Mutating a nanobody against a DUF771 domain-containing protein

The target was a DUF771 domain-containing protein from Lactobacillaceae: MQLILDDKDIDVKIDAAVKRRLAQKKLIGRTLTIDEFRKEYCGGKAKEWVRQKIFDRYPEVDFDNGGWVVNPRASPKGRKTIIFAKEASEWMQEHQHYIDWNERVI

The starting nanobody, numbered sequentially along its chain, was: QVQLVESGGGLVQAGGSLRLSCAASRSVSNISIMGWYRQAPGKQRELVADISTVGIARYADSVKGRFTIARDNAKNTAYLQMNSLKPEDTAVYYCNALARLETLEELWGQGTQVTVSS

All structures and binding outcomes here were computed predictions, not measurements.

Candidate 1. The R58N variant was predicted to bind far more weakly than the incumbent, at this point the starting design. In CDR2, the binder's R58 had formed salt bridges with the target's D100 and E103, despite lying near the positively charged target R57. With the shorter, neutral asparagine, no reliable binding arrangement emerged, suggesting that those bridges outweighed the repulsion.

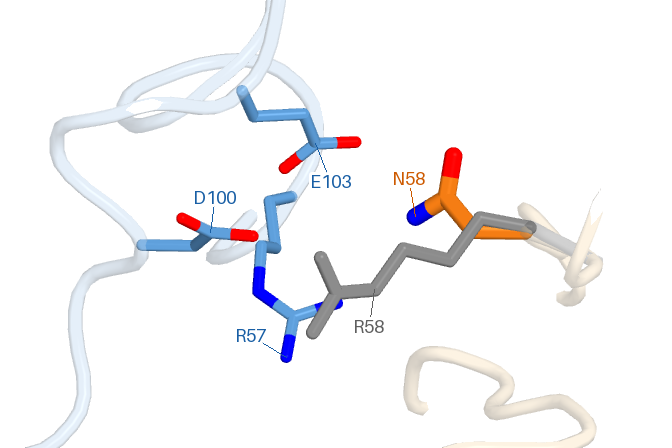
R58N overlaid on the earlier pose near target R57, D100 and E103, with the old side chain gray, the new one orange and target residues blue. Only one of the repeated predictions is pictured each time, with dashes for its possible hydrogen bonds; the text counts only contacts that most of the models share.

Candidate 2. E102R, in CDR3, was a predicted improvement on the incumbent. Neither glutamate nor arginine kept a steady contact with the target, so the contacts did not explain the gain. Reversing the charge may have suited the site's many acidic residues from a distance. E102R was carried forward into the new incumbent.

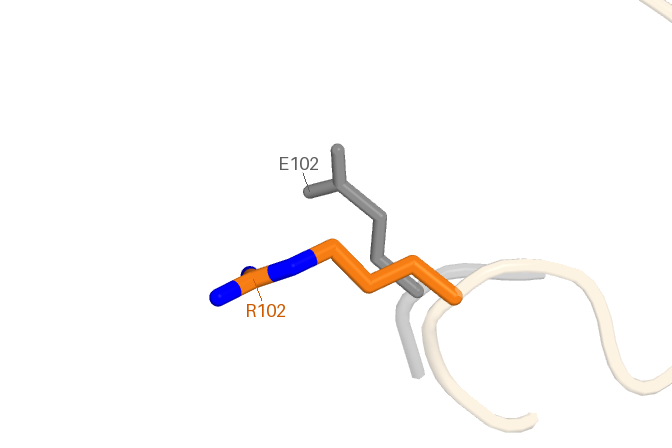
E102R, with no target residue near enough to draw.

Candidate 3. For L98Y, the takeaway was that predicted binding deteriorated sharply. The binder's L98, in CDR3, had rested against the target's Y98, and the variant could not be placed with confidence. A larger, rigid ring with a polar tip may not have fitted the space that leucine occupied.

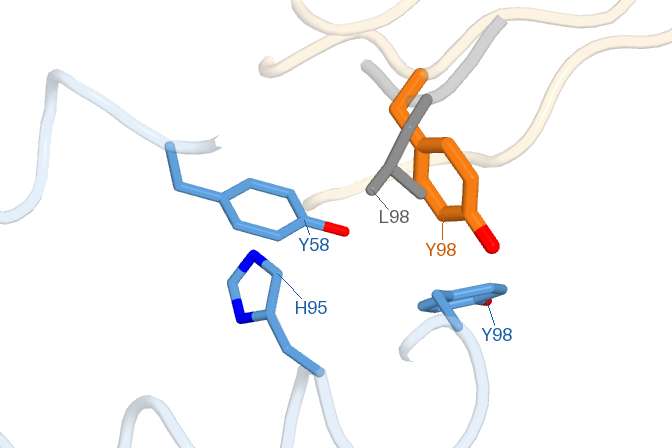
L98Y overlaid on the earlier pose, with target Y58, H95 and Y98.

Candidate 4. The binder received R58Y, and the computed outcome was a steep decline. Tyrosine offered bulk and a hydroxyl, but no positive charge to pair with the target's D100 and E103. As with asparagine, the complex was left uncertain, which suggested that size could not stand in for charge.

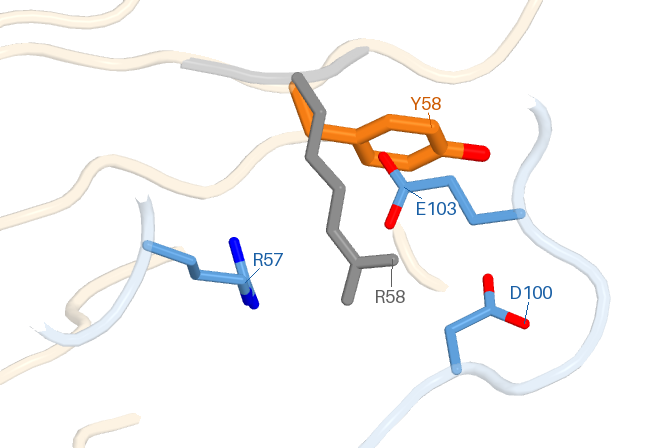
R58Y overlaid on the earlier pose, with target R57, D100 and E103.

Candidate 5. L104H left the nanobody a much weaker binder in the prediction. Its L104, in CDR3, had nestled against E94, H95 and Y98 on a target helix, whereas the variant had no dependable pose. Histidine's flat, polar ring was probably a poor substitute for a greasy side chain fitted among three neighbors.

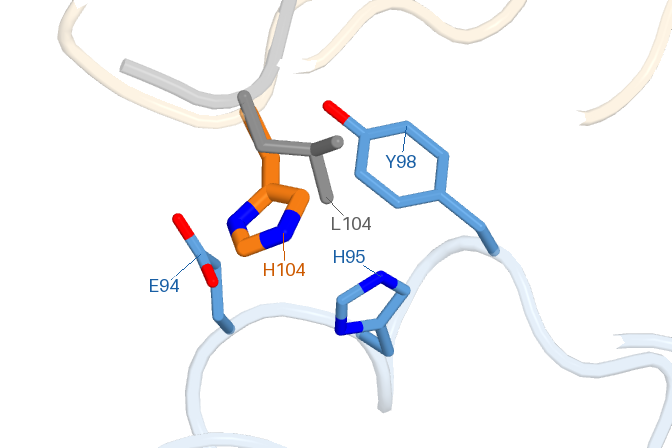
L104H overlaid on the earlier pose, with target E94, H95 and Y98.

Candidate 6. The T53S variant was about equal to the incumbent in predicted binding. Threonine and serine at this CDR2 position both only grazed the target's P59, so the methyl group that distinguishes them apparently contributed little. The incumbent kept T53.

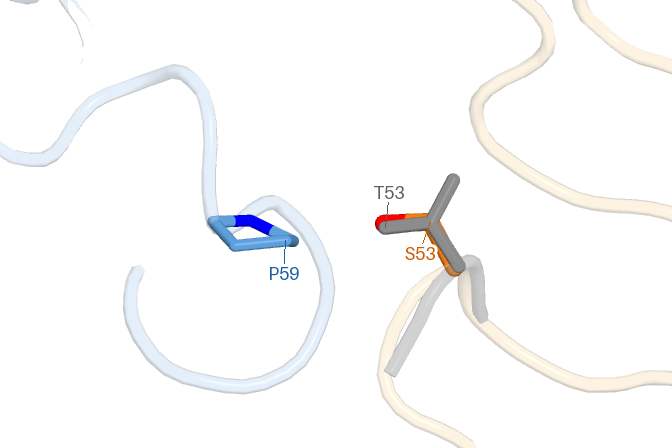
T53S beside target P59.

Candidate 7. V54W was a large predicted regression from the incumbent. The binder's V54, in CDR2, had lain against the target's P59, and tryptophan did so too. Aromatic rings often stack well on proline, but this much larger side chain gained no new partner. Crowding was a possible cause, though the contacts alone did not account for the loss.

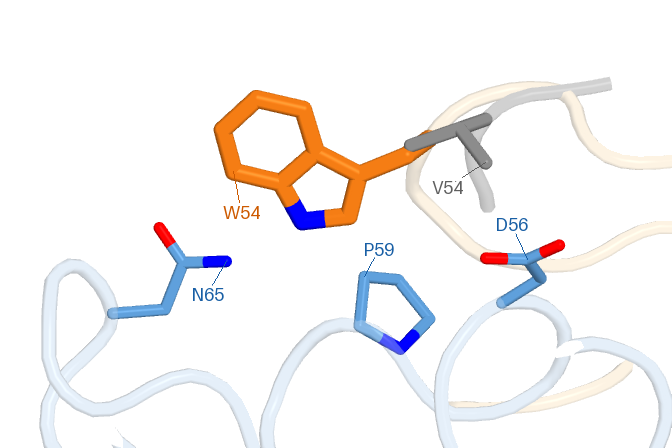
V54W with target D56, P59 and N65.

Candidate 8. With R58S, modelled binding deteriorated badly. Serine was too short to reach the target's D100 and E103 and had no charge to offer them, and no convincing complex was found. Three chemically different neutral replacements had now fared alike, pointing to arginine's salt bridges as an anchor.

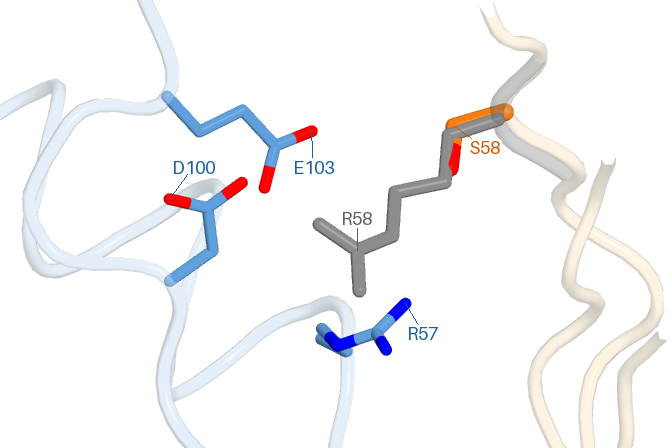
R58S overlaid on the earlier pose, with target R57, D100 and E103.

Candidate 9. The mutation S32R was made in CDR1, and predicted binding fell steeply. The binder's serine had only brushed the target's Y58 and E60. Arginine might in principle have paired with that glutamate, but the variant found no trustworthy placement. A lightly touching residue may still have had little room to grow.

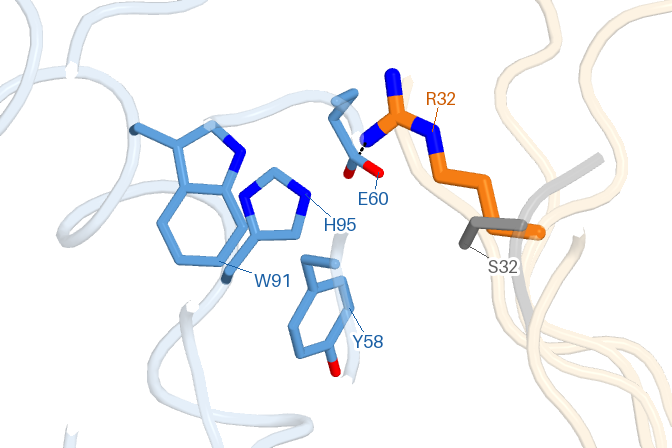
S32R with target Y58, E60, W91 and H95.

Candidate 10. S52D left the binder far weaker in computed binding. In CDR2, S52 had sat against the target's R57, and with aspartate the pose became unreliable. Although an acid beside an arginine looked attractive, the binder's D50 already paired with that residue. Another negative charge, close to both binder D50 and target D56, was plausibly repelled.

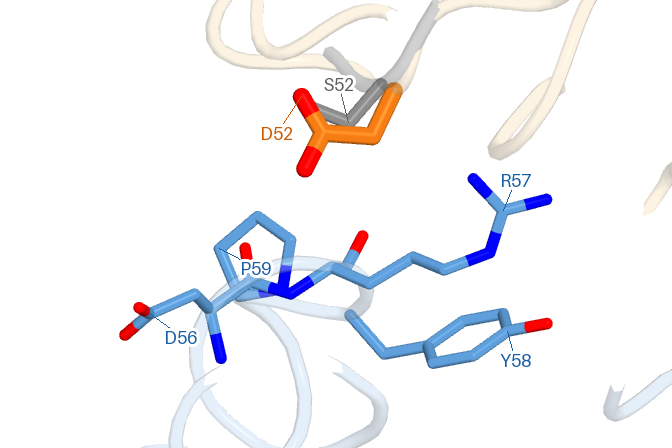
S52D overlaid on the earlier pose, with target D56, R57, Y58 and P59.

Candidate 11. The T53I variant was predicted to be a weaker binder than the incumbent. Isoleucine pressed against the target's P59, which threonine had scarcely reached, so closer contact did not bring a better result. Since serine had been tolerated, the position perhaps preferred a small side chain or a hydroxyl.

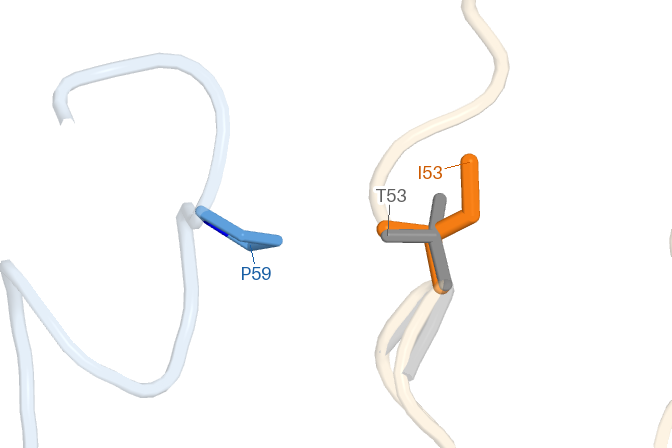
T53I beside target P59.

Candidate 12. L104P was a severe regression in predicted binding. It removed the leucine that had fitted against the target's E94, H95 and Y98, and no credible pose remained. Proline has less reach and also constrains the backbone, so it may have distorted CDR3. Together with the histidine result, this suggested that leucine's shape and nonpolar surface both mattered.

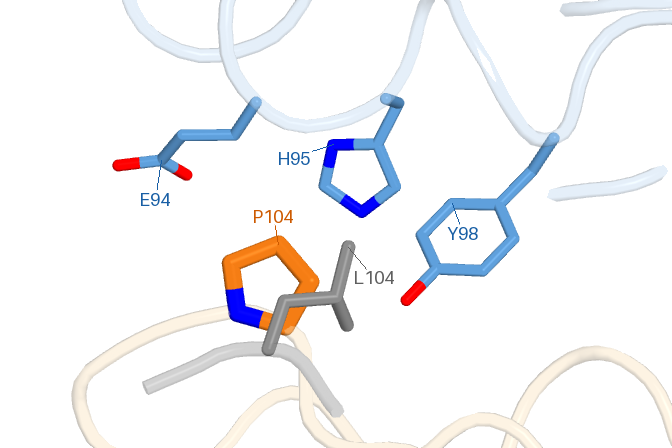
L104P with target E94, H95 and Y98.

Candidate 13. For S52N, predicted binding improved greatly. Where serine had simply leaned on the target's R57, asparagine hydrogen-bonded to the backbone of D56 and R57 and also packed against P59. Aspartate, nearly the same shape, had fared very poorly here. The difference probably lay in the amide, which is neutral and can donate hydrogen bonds to backbone carbonyls. S52N joined E102R in the new incumbent.

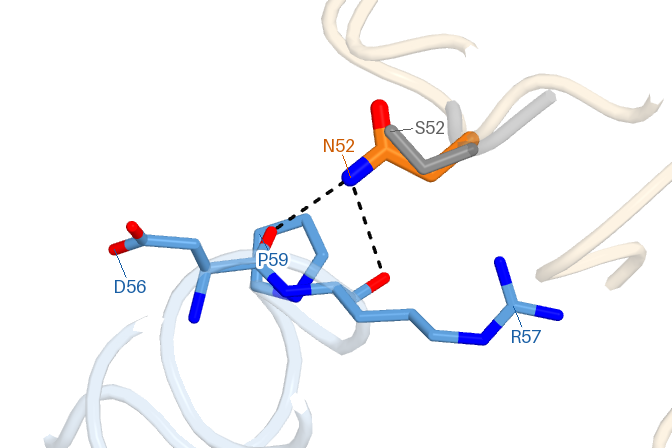
S52N with target D56, R57 and P59.

Candidate 14. The binder received D50Y, and the predicted result was a large decline. In CDR2, D50 had formed a salt bridge with the target's R57. Tyrosine instead hydrogen-bonded to that arginine and lay against it, while the binder's R58 gained packing with target E103. These new contacts apparently did not make up for replacing a compact acid with a bulky, neutral ring.

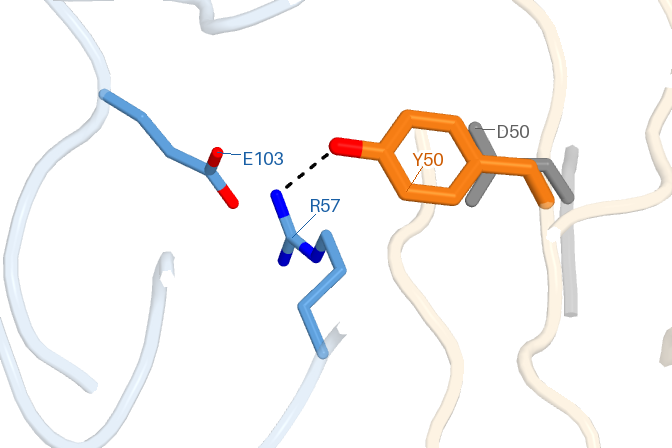
D50Y with target R57 and E103.

Candidate 15. I33L left the nanobody an about equally good binder in the prediction. Like isoleucine, leucine at this CDR1 position packed against the target's R57 and Y58. Two salt bridges disappeared elsewhere, from binder D50 to target R57 and from binder R58 to target D100. The contacts did not explain why this cost so little, a caution against treating any single bridge as indispensable. The incumbent kept I33.

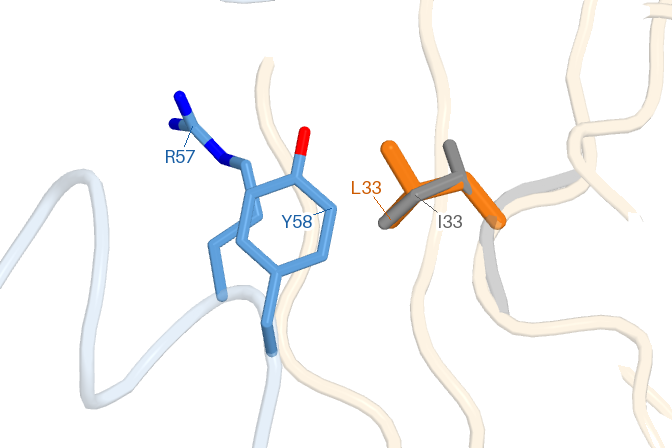
I33L with target R57 and Y58.

Candidate 16. The S32V variant was expected to bind far more weakly than the incumbent. Valine packed against the target's Y58, which serine had only skimmed along with E60, but the binder's neighboring I33 lost its own contact with Y58. The branched side chain may have displaced a more useful interaction. As with arginine, enlarging this position appeared costly.

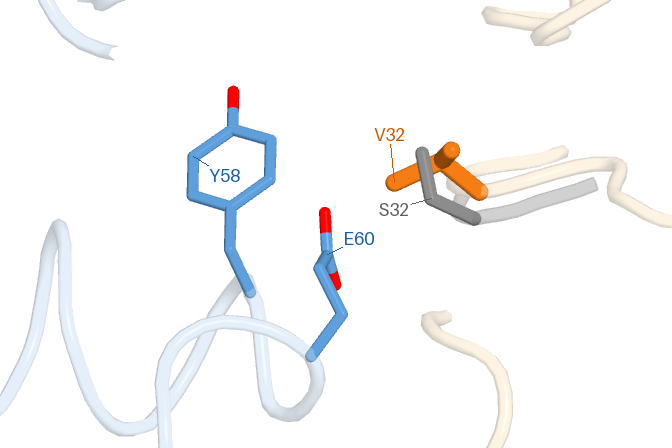
S32V with target Y58 and E60.

Candidate 17. L98V was a major predicted regression from the incumbent. The binder's valine still met the target's Y98, as leucine had, so a lost partner could not explain the drop. Being shorter and branched nearer the backbone, valine may have filled the space less well. With the larger tyrosine also much worse, the position seemed to need a close fit.

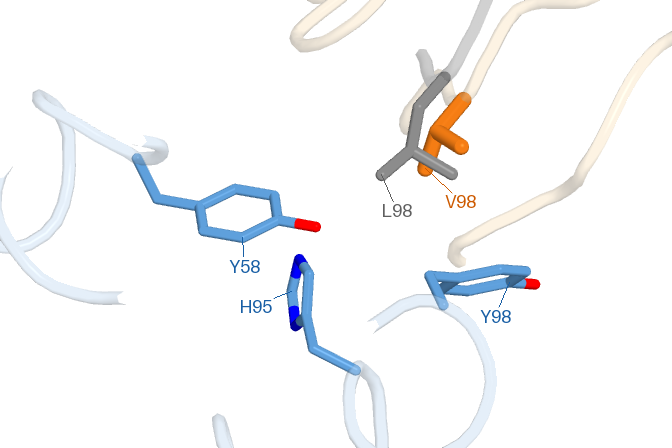
L98V with target Y58, H95 and Y98.

The best design overall was candidate 13, carrying E102R and S52N. It had a confidently modelled interface and was predicted to bind far better than the starting nanobody: QVQLVESGGGLVQAGGSLRLSCAASRSVSNISIMGWYRQAPGKQRELVADINTVGIARYADSVKGRFTIARDNAKNTAYLQMNSLKPEDTAVYYCNALARLRTLEELWGQGTQVTVSS

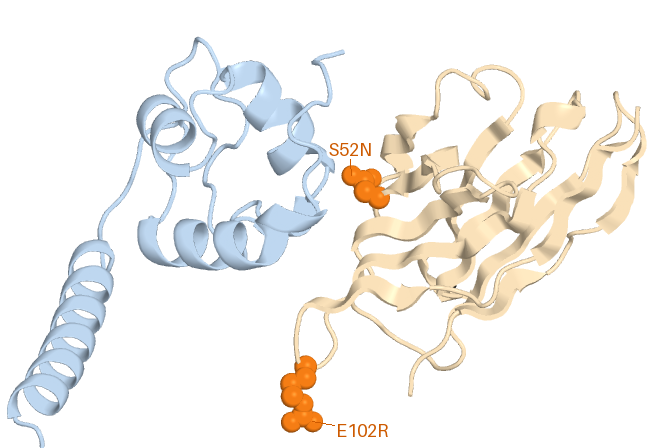
The whole final complex, with the target pale blue, the binder pale orange and the side chains of E102R and S52N as orange spheres.

The predictions favored a binder that gripped two patches. At the target's D56 to P59 stretch, they favored a neutral amide at binder position 52 to bond with the backbone, a small acid at 50 facing target R57, isoleucine or leucine at 33, and a compact valine at 54. At the target's E94, H95 and Y98, they favored well-fitted leucines at binder positions 98 and 104. Binder I56, R100 and E106 also made contacts but were never varied.

Among charges, the predictions favored arginine at binder position 58, facing target D100 and E103, and arginine over glutamate at 102, even without direct contact. They weighed against an acid at binder position 52, anything larger than the original residue at 32, 53 or 54 among those tried, tyrosine at 50, and the tested replacements for either leucine. Added bulk or an extra contact was no guarantee of stronger predicted binding.